# Variants of a minibinder against a dioxygenase LigA domain protein

The target is the extradiol ring-cleavage dioxygenase LigAB LigA subunit domain-containing protein from Sphingomonadales.

Target sequence: MSCGSVEQLLYDVSTSRSRREAFCQNPKEAVGKYALTDPEQNMVVGLNVEDLFEYGINPMLLMGFWTSVRGPQSMPEYLARVPDLASRLEASSG

Starting binder sequence: SMRAELRRLERAFERVKRELREVSRKGDSLRNAIAGVEYVVENSDDIRLKILLLAAFLLFVREGLPQYLRFNRRHQRELEAAEGQ

This is the structural model for those sequences.
Amino acid sequence: MSCGSVEQLLYDVSTSRSRREAFCQNPKEAVGKYALTDPEQNMVVGLNVEDLFEYGINPMLLMGFWTSVRGPQSMPEYLARVPDLASRLEASSG
Amino acid sequence: SMRAELRRLERAFERVKRELREVSRKGDSLRNAIAGVEYVVENSDDIRLKILLLAAFLLFVREGLPQYLRFNRRHQRELEAAEGQ
């Protein structure tokens, strides 16, 4: 459907231990419970945070989702994947 | 200087953590993002990395907080309903 359904899924996974465990064990089954298009499902299943960010997903939800699934030590990898971060930081500081 | 900028961002980060304490205590998406930032700040000697991550976190909170609070309020109602049965 829309970014809203993707964002709801990411929020649920990042805030519910049982939903997070189900996602980690079988991500395709877990995402199938939401009204997502096939491309949306593929981005989430693949942890394609770059694609999700470009799609328009709330970046705070993306960061929380990534950290909950990959662990806090993964944050440097997250930064390397998020495109245009320097550009967005420059725009906001202006 | 980079050290001065790091100190400024660390102060802003602590302020944001304090202001969002009630929200972040429930193991939600915001708490997970905070933990990731704390890990890098506490364990890295790379001043550039710390600055970039702190700045990115603060930007993401500013841009995403209103929608996040909406999700969080719904989640709180679901928890209260479950506890009240």

All structures and effects on binding described here are computed predictions, and none has been measured.

## Helix 3 and the target surface from P59 to L89

Round 1 introduces F60A/N72H into the starting binder and is predicted to strengthen binding greatly. Binder F60 lies among target F53, P59, M60, M63, Y78 and L85, whereas alanine meets only P59 and M60. Binder H72 loses the asparagine's hydrogen bond to target Y11. However, binder L65 and Y68 gain contact with target M60 and L61, respectively, so removing the phenyl ring may let helix 3 seat better. Neither change is tested alone, and both pass into the parent, the best design so far.

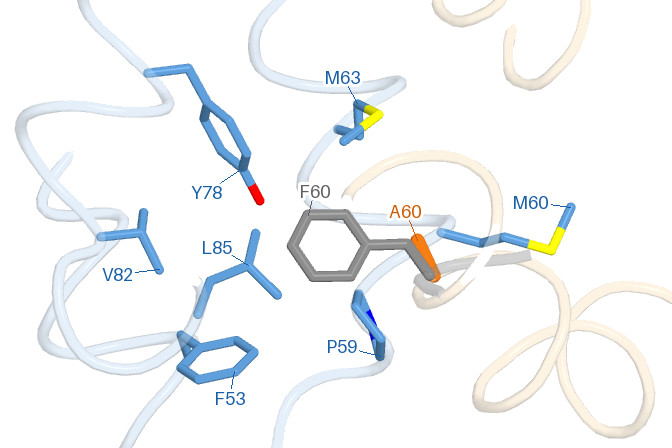
F60A, with the old side chain in gray, the new one in orange, and target residues including P59, M60, M63 and L85 in blue. The close-ups each come from a single predicted structure, whose polar contacts are dashed; only those that persist from model to model count as bonds in the text.

In round 2, L49K/H75F is expected to reduce affinity, and the parent stands. Binder L49 rests against target P76, while lysine only grazes target L79. Binder F75 keeps the histidine's contacts with target Y11 and T15. The cost may lie in lost nonpolar contact, both at P76 and between binder V61 and target M60.

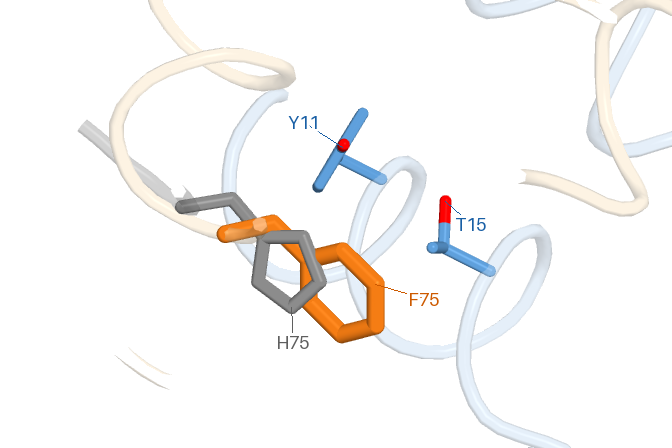
H75F beside target Y11 and T15.

Round 3, L59F/A60L, is strongly disfavored by the calculation and is dropped. Binder F59 adds target L85 to the leucine's contacts with R88 and L89, and binder L60 trades target M60 for M63 and L85. Farther away, binder L49 leaves target P76 and binder N32 loses its hydrogen bond to target S68. Bulk in the middle of helix 3 plausibly disturbs the fit elsewhere.

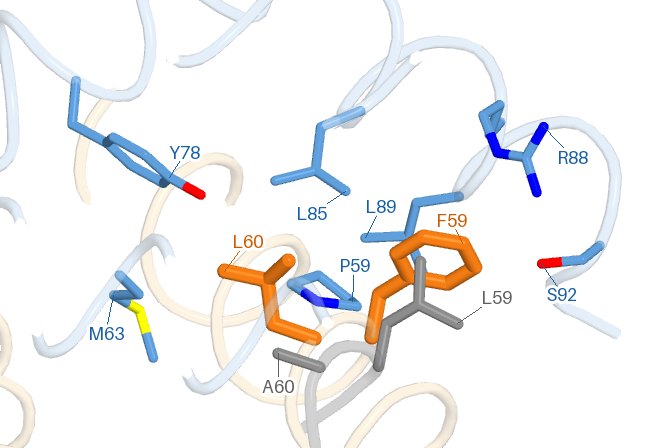
A60L and L59F among target P59, M63, L85, R88 and L89.

Round 4 tests L52A/L59N, which is expected to enhance affinity and becomes the parent. Binder L59 leans on target R88 and L89; asparagine keeps L89 and hydrogen bonds to the backbone of target L85 and A86, which leucine's side chain cannot do. Binder position 52 makes only marginal contact before and after, while binder A55 and A56 now meet target A86. The amide and the smaller neighbor may together allow a closer approach.

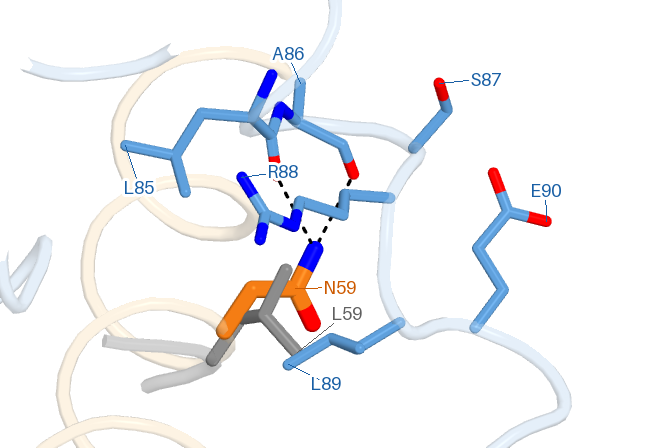
L59N beside the target segment from L85 to E90.

For L49D/L53I in round 5, predicted binding is essentially unchanged, and the parent is kept. Binder I53 covers target M75 and L79 as leucine does, but binder D49 gives up target P76. A new salt bridge between binder D28 and target R20 may help offset this and the loss of binder N59's hydrogen bond to target A86.

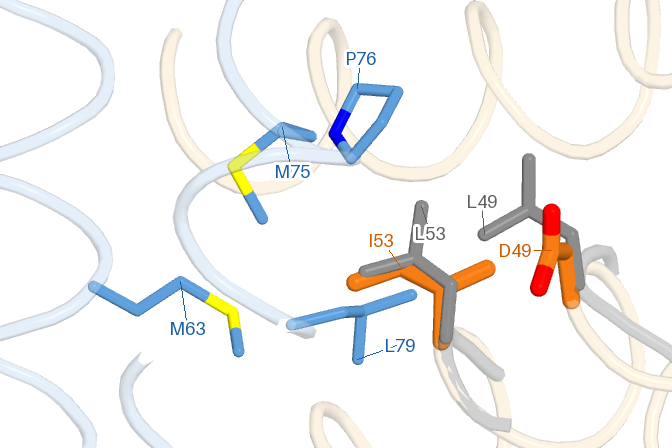
L53I and L49D near target M75, P76 and L79.

## Helix 2, its preceding loop and neighboring helix 3 positions

Round 6 makes A35V/A60I, a pair predicted to weaken binding and not retained. Binder V35 turns a glancing contact with target P72 into a fuller one, and binder I60 reaches target M60, M63 and Y78 while leaving L85. The binder shifts, and its N32 loses hydrogen bonds to target S14 and S68. As in round 3, a larger residue at binder position 60 may gain local contact at the expense of overall placement.

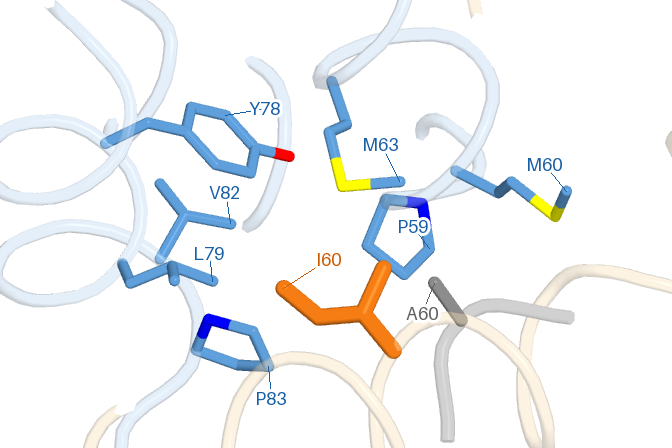
A60I among target P59, M60, M63 and Y78.

In round 7, A33G/L65G is expected to reduce affinity sharply, so the parent remains. Binder A33 and L65 sit against target M63 and M60, respectively, and the glycines leave only faint contact with the target. Uncovering these methionines could explain the result, as could the flexibility that glycine brings to both helices.

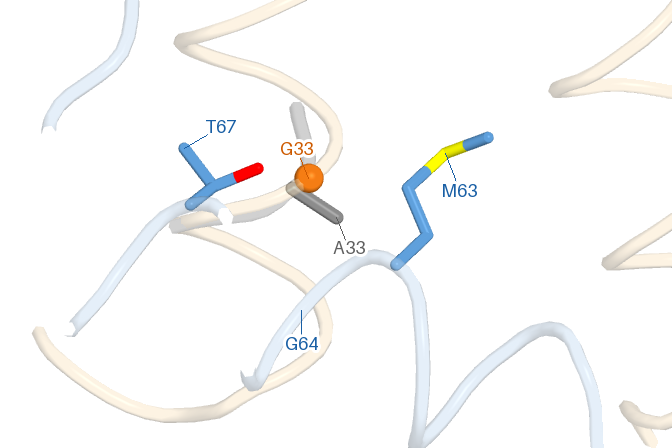
A33G facing target M63, G64 and T67.

Round 8, D28E/L30F, is neither favored nor disfavored by the calculation and is not carried forward. Binder E28 loses the aspartate's contact with target T15, while binder F30 extends from target M60 to M63 and G64. Binder N32 and A33 gain hydrogen bonds to target T67 as N32 loses those to target S14 and S68, apparently an even exchange.

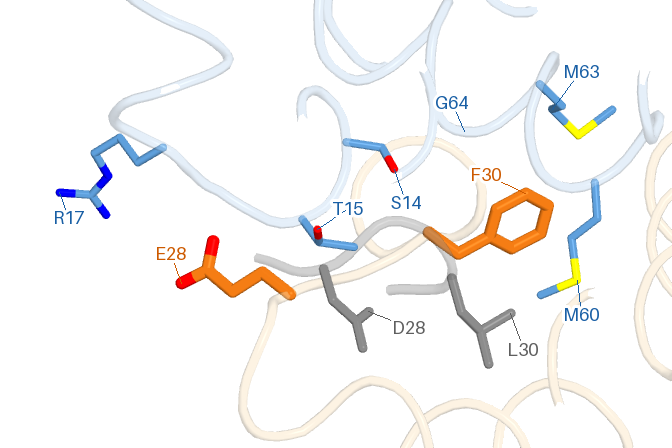
L30F and D28E with target T15, M60, M63 and G64.

G27D/L53A, in round 9, is predicted to strengthen binding and gives a new parent. Binder G27, in the loop, only skims the target, whereas aspartate hydrogen bonds to target Y11, a suitable partner for a carboxylate. Binder A53 surrenders most of the leucine's contact with target M75 and L79, and the backbones of binder N32 and A33 gain hydrogen bonds to target T67. The gain may come from the new polar anchor, the reduced bulk or both.

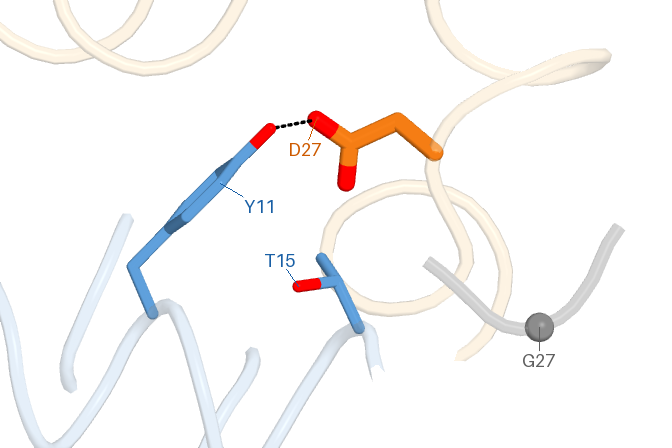
G27D near target Y11 and T15, with the old binder superposed on the new pose.

## Positions facing target Y11, P76 and A86

Round 10 brings D27L/L49W, which is strongly disfavored by the calculation and discarded. Binder L27 touches target T15 but cannot keep the hydrogen bond to Y11. Binder W49 leaves target P76 for L79, A80 and L89, and binder A55 and A56 part from target A86. The added hydrophobic surface seems a poor substitute for the loop's hydrogen bond and the close fit of the alanines.

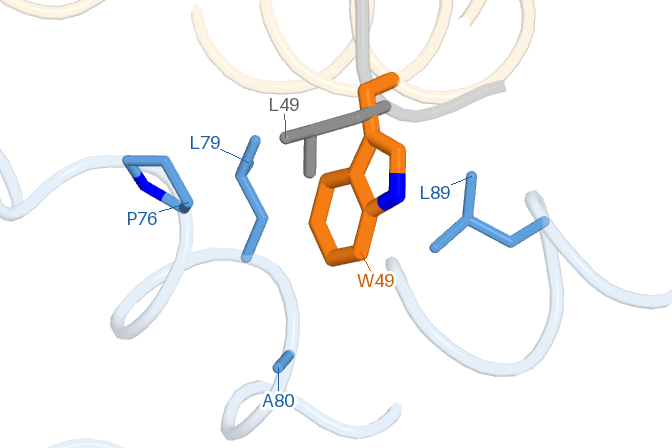
L49W among target P76, L79, A80 and L89.

With A55L/Y68K, round 11 is expected to reduce affinity, and the parent is unchanged. Binder L55 moves from target A86 to L89. Binder K68 still lies along target M60 and L61 but lacks the tyrosine's contact with Y11, and the hydrogen bonds from binder D27 and N59 disappear. An aromatic ring probably spans this patch better than a flexible, charged chain.

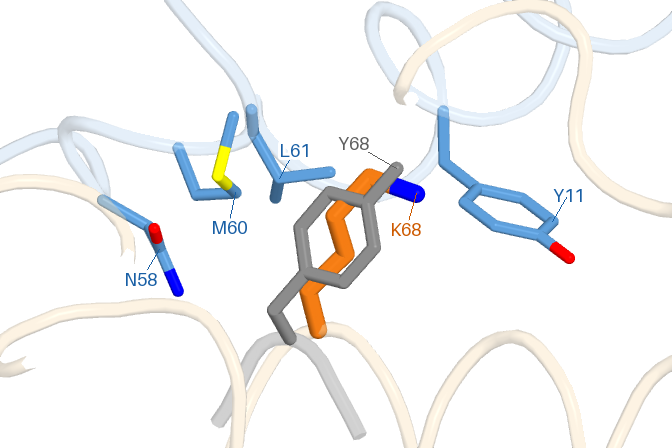
Y68K beside target Y11, N58, M60 and L61.

In round 12, L9I/A55V leaves expected affinity about the same and is not adopted. Binder position 9, in helix 1, has no lasting contact with the target as either residue. Binder V55 keeps target A86 and adds L89, while binder E63 lies less closely against target R88. A modest increase in size at binder position 55 thus appears tolerable.

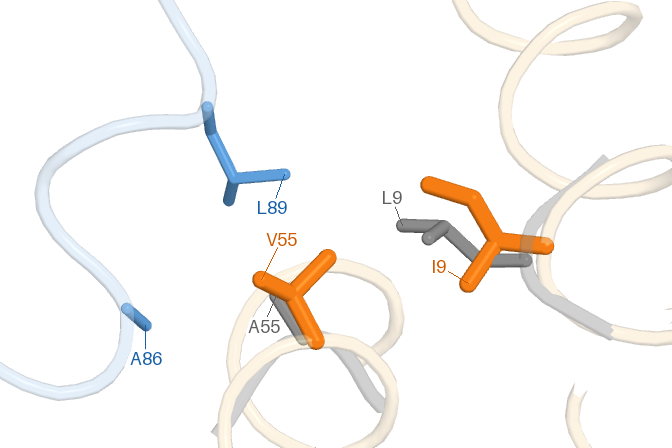
A55V and L9I, with target A86 and L89.

## The target's M60 and M63 patch and its flanks

Round 13 introduces A33R/A56Q and is predicted to weaken binding greatly; neither change is kept. Binder R33 retains target M63 and hydrogen bonds to the backbone of target M60. Binder Q56 exchanges target L85 and A86 for M63, L79 and D84. Despite new hydrogen bonds elsewhere, binder D27 loses target Y11 and binder L30 loses target M60, suggesting that the longer side chains disrupt the parent's fit.

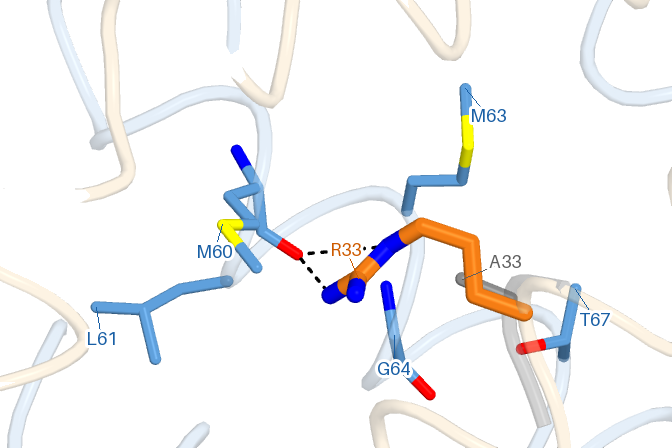
A33R facing target M60, M63, G64 and T67.

L20P/L49K, in round 14, is heavily disfavored by the calculation and set aside. Binder L20 only brushes target M60 and binder L49 meets target P76; neither replacement holds a stable contact. Binder D27 and N32 also lose their hydrogen bonds to the target. Proline may distort helix 1, although the lysine, also present in the disfavored round 2, could contribute.

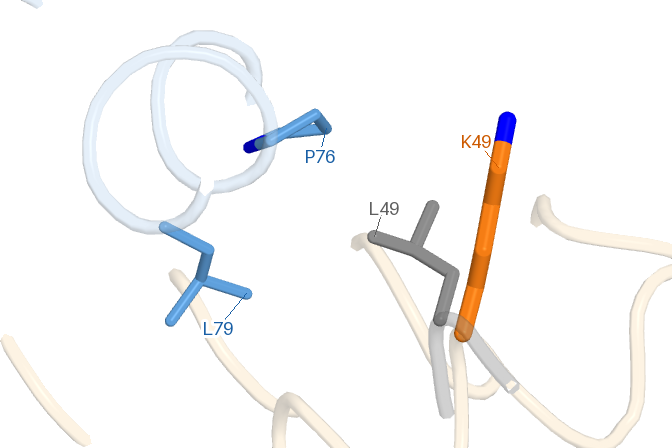
L49K near target P76 and L79.

Round 15 tests N59M/Y68D, which is expected to reduce affinity and does not replace the parent. Binder M59 preserves contact with target L89 but not the hydrogen bond to the L85 backbone. Binder D68 loses target Y11 and scarcely reaches M60 and L61. Either loss could matter, and a short carboxylate seems ill suited to this largely nonpolar surface.

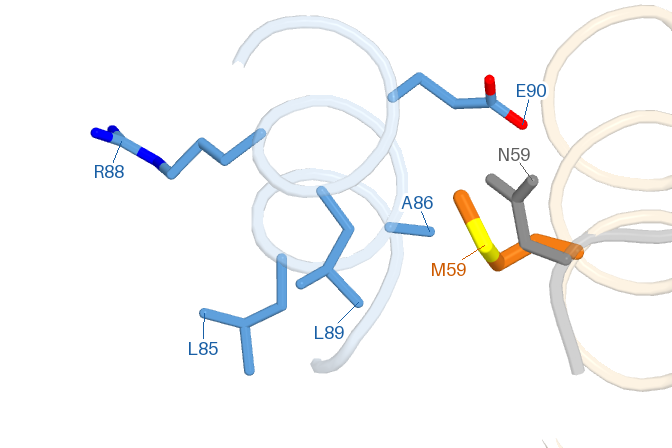
N59M beside target L85, A86, R88 and L89.

In round 16, A60I/F71E is predicted to weaken binding by a large margin, and the parent stays. Binder I60 adds target M63 and L85 to the alanine's contacts. Binder F71 nestles among target E7, Q8, Y11 and L61, but glutamate keeps none of them and may be repelled by E7. Because A60I also appears in the disfavored round 6, the missing ring cannot be assigned the whole effect.

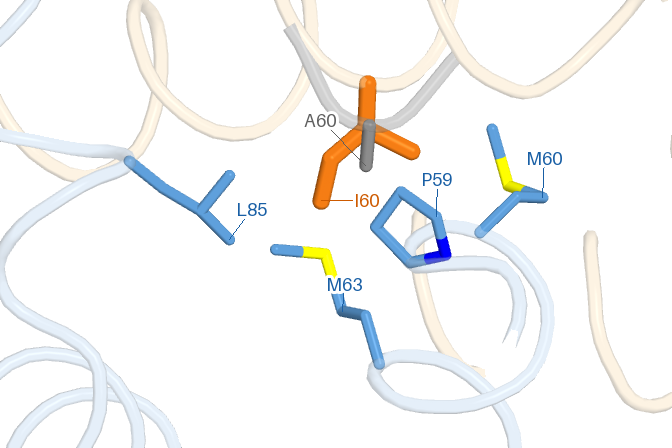
A60I with target P59, M60, M63 and L85.

Round 17, A33Q/A55L, has little effect on predicted binding and is not retained. Binder Q33 keeps target M63, adds M60 and G64, and hydrogen bonds to the M60 backbone in place of T67. Binder L55 stays on target A86. This tolerance suggests that Y68K matters more than A55L in round 11, and that merely exceeding alanine's size at binder position 33 does not explain round 13.

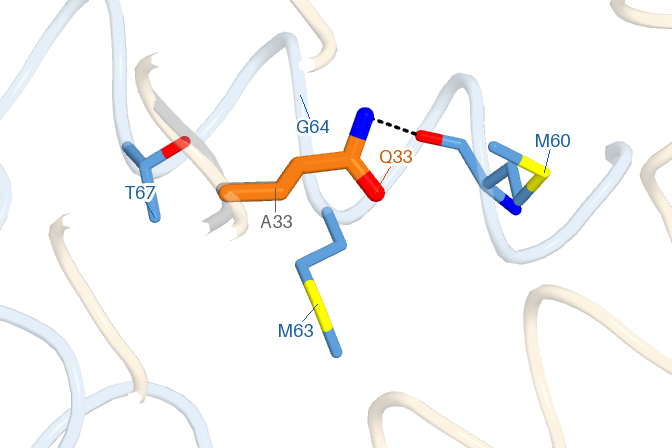
A33Q facing target M60, M63, G64 and T67.

## The interface as a whole

The best design is the parent from round 9. It carries G27D/L52A/L53A/L59N/F60A/N72H, has a confidently modelled interface, and is strongly favored over the start by the calculation.

Final binder sequence: SMRAELRRLERAFERVKRELREVSRKDDSLRNAIAGVEYVVENSDDIRLKIAALAAFLNAVREGLPQYLRFHRRHQRELEAAEGQ

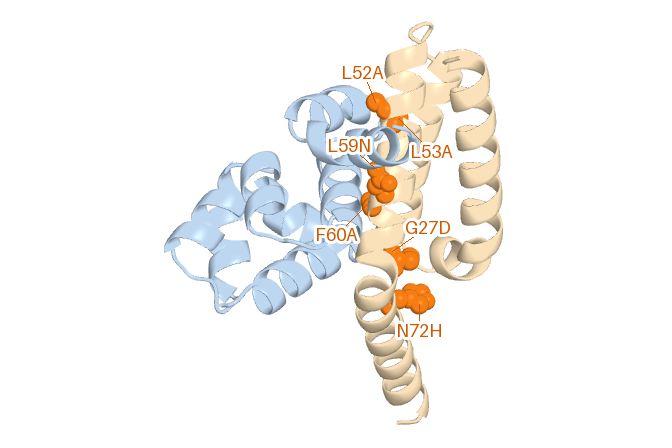
The final complex, with the target in pale blue, the binder in pale orange, and side chains that differ from the start as orange spheres.

The predictions favor a binder that covers target P59, M60 and M63 with a small residue at position 60, surrounded by nonpolar L30, A33, F57, V61 and L65. Near target Y11 and L61, they favor the aromatic rings of binder Y68 and F71. Polar groups secure the edges: binder D27 pairs with target Y11, binder N32 with target T67 and S68, binder N59 with the target L85 backbone, and binder E63 with target R88. Alanine suffices at binder positions 52, 53, 55 and 56, with some room for larger residues at 55.

Because changes come in pairs, individual preferences remain inferences. On the binder, the calculations disfavor variants with bulk at 60, charge at 68 or 71, or hydrophobic replacements for D27 and N59. They also disfavor those with lysine or tryptophan at 49, arginine at 33 together with glutamine at 56, glycines at 33 and 65, or proline in helix 1.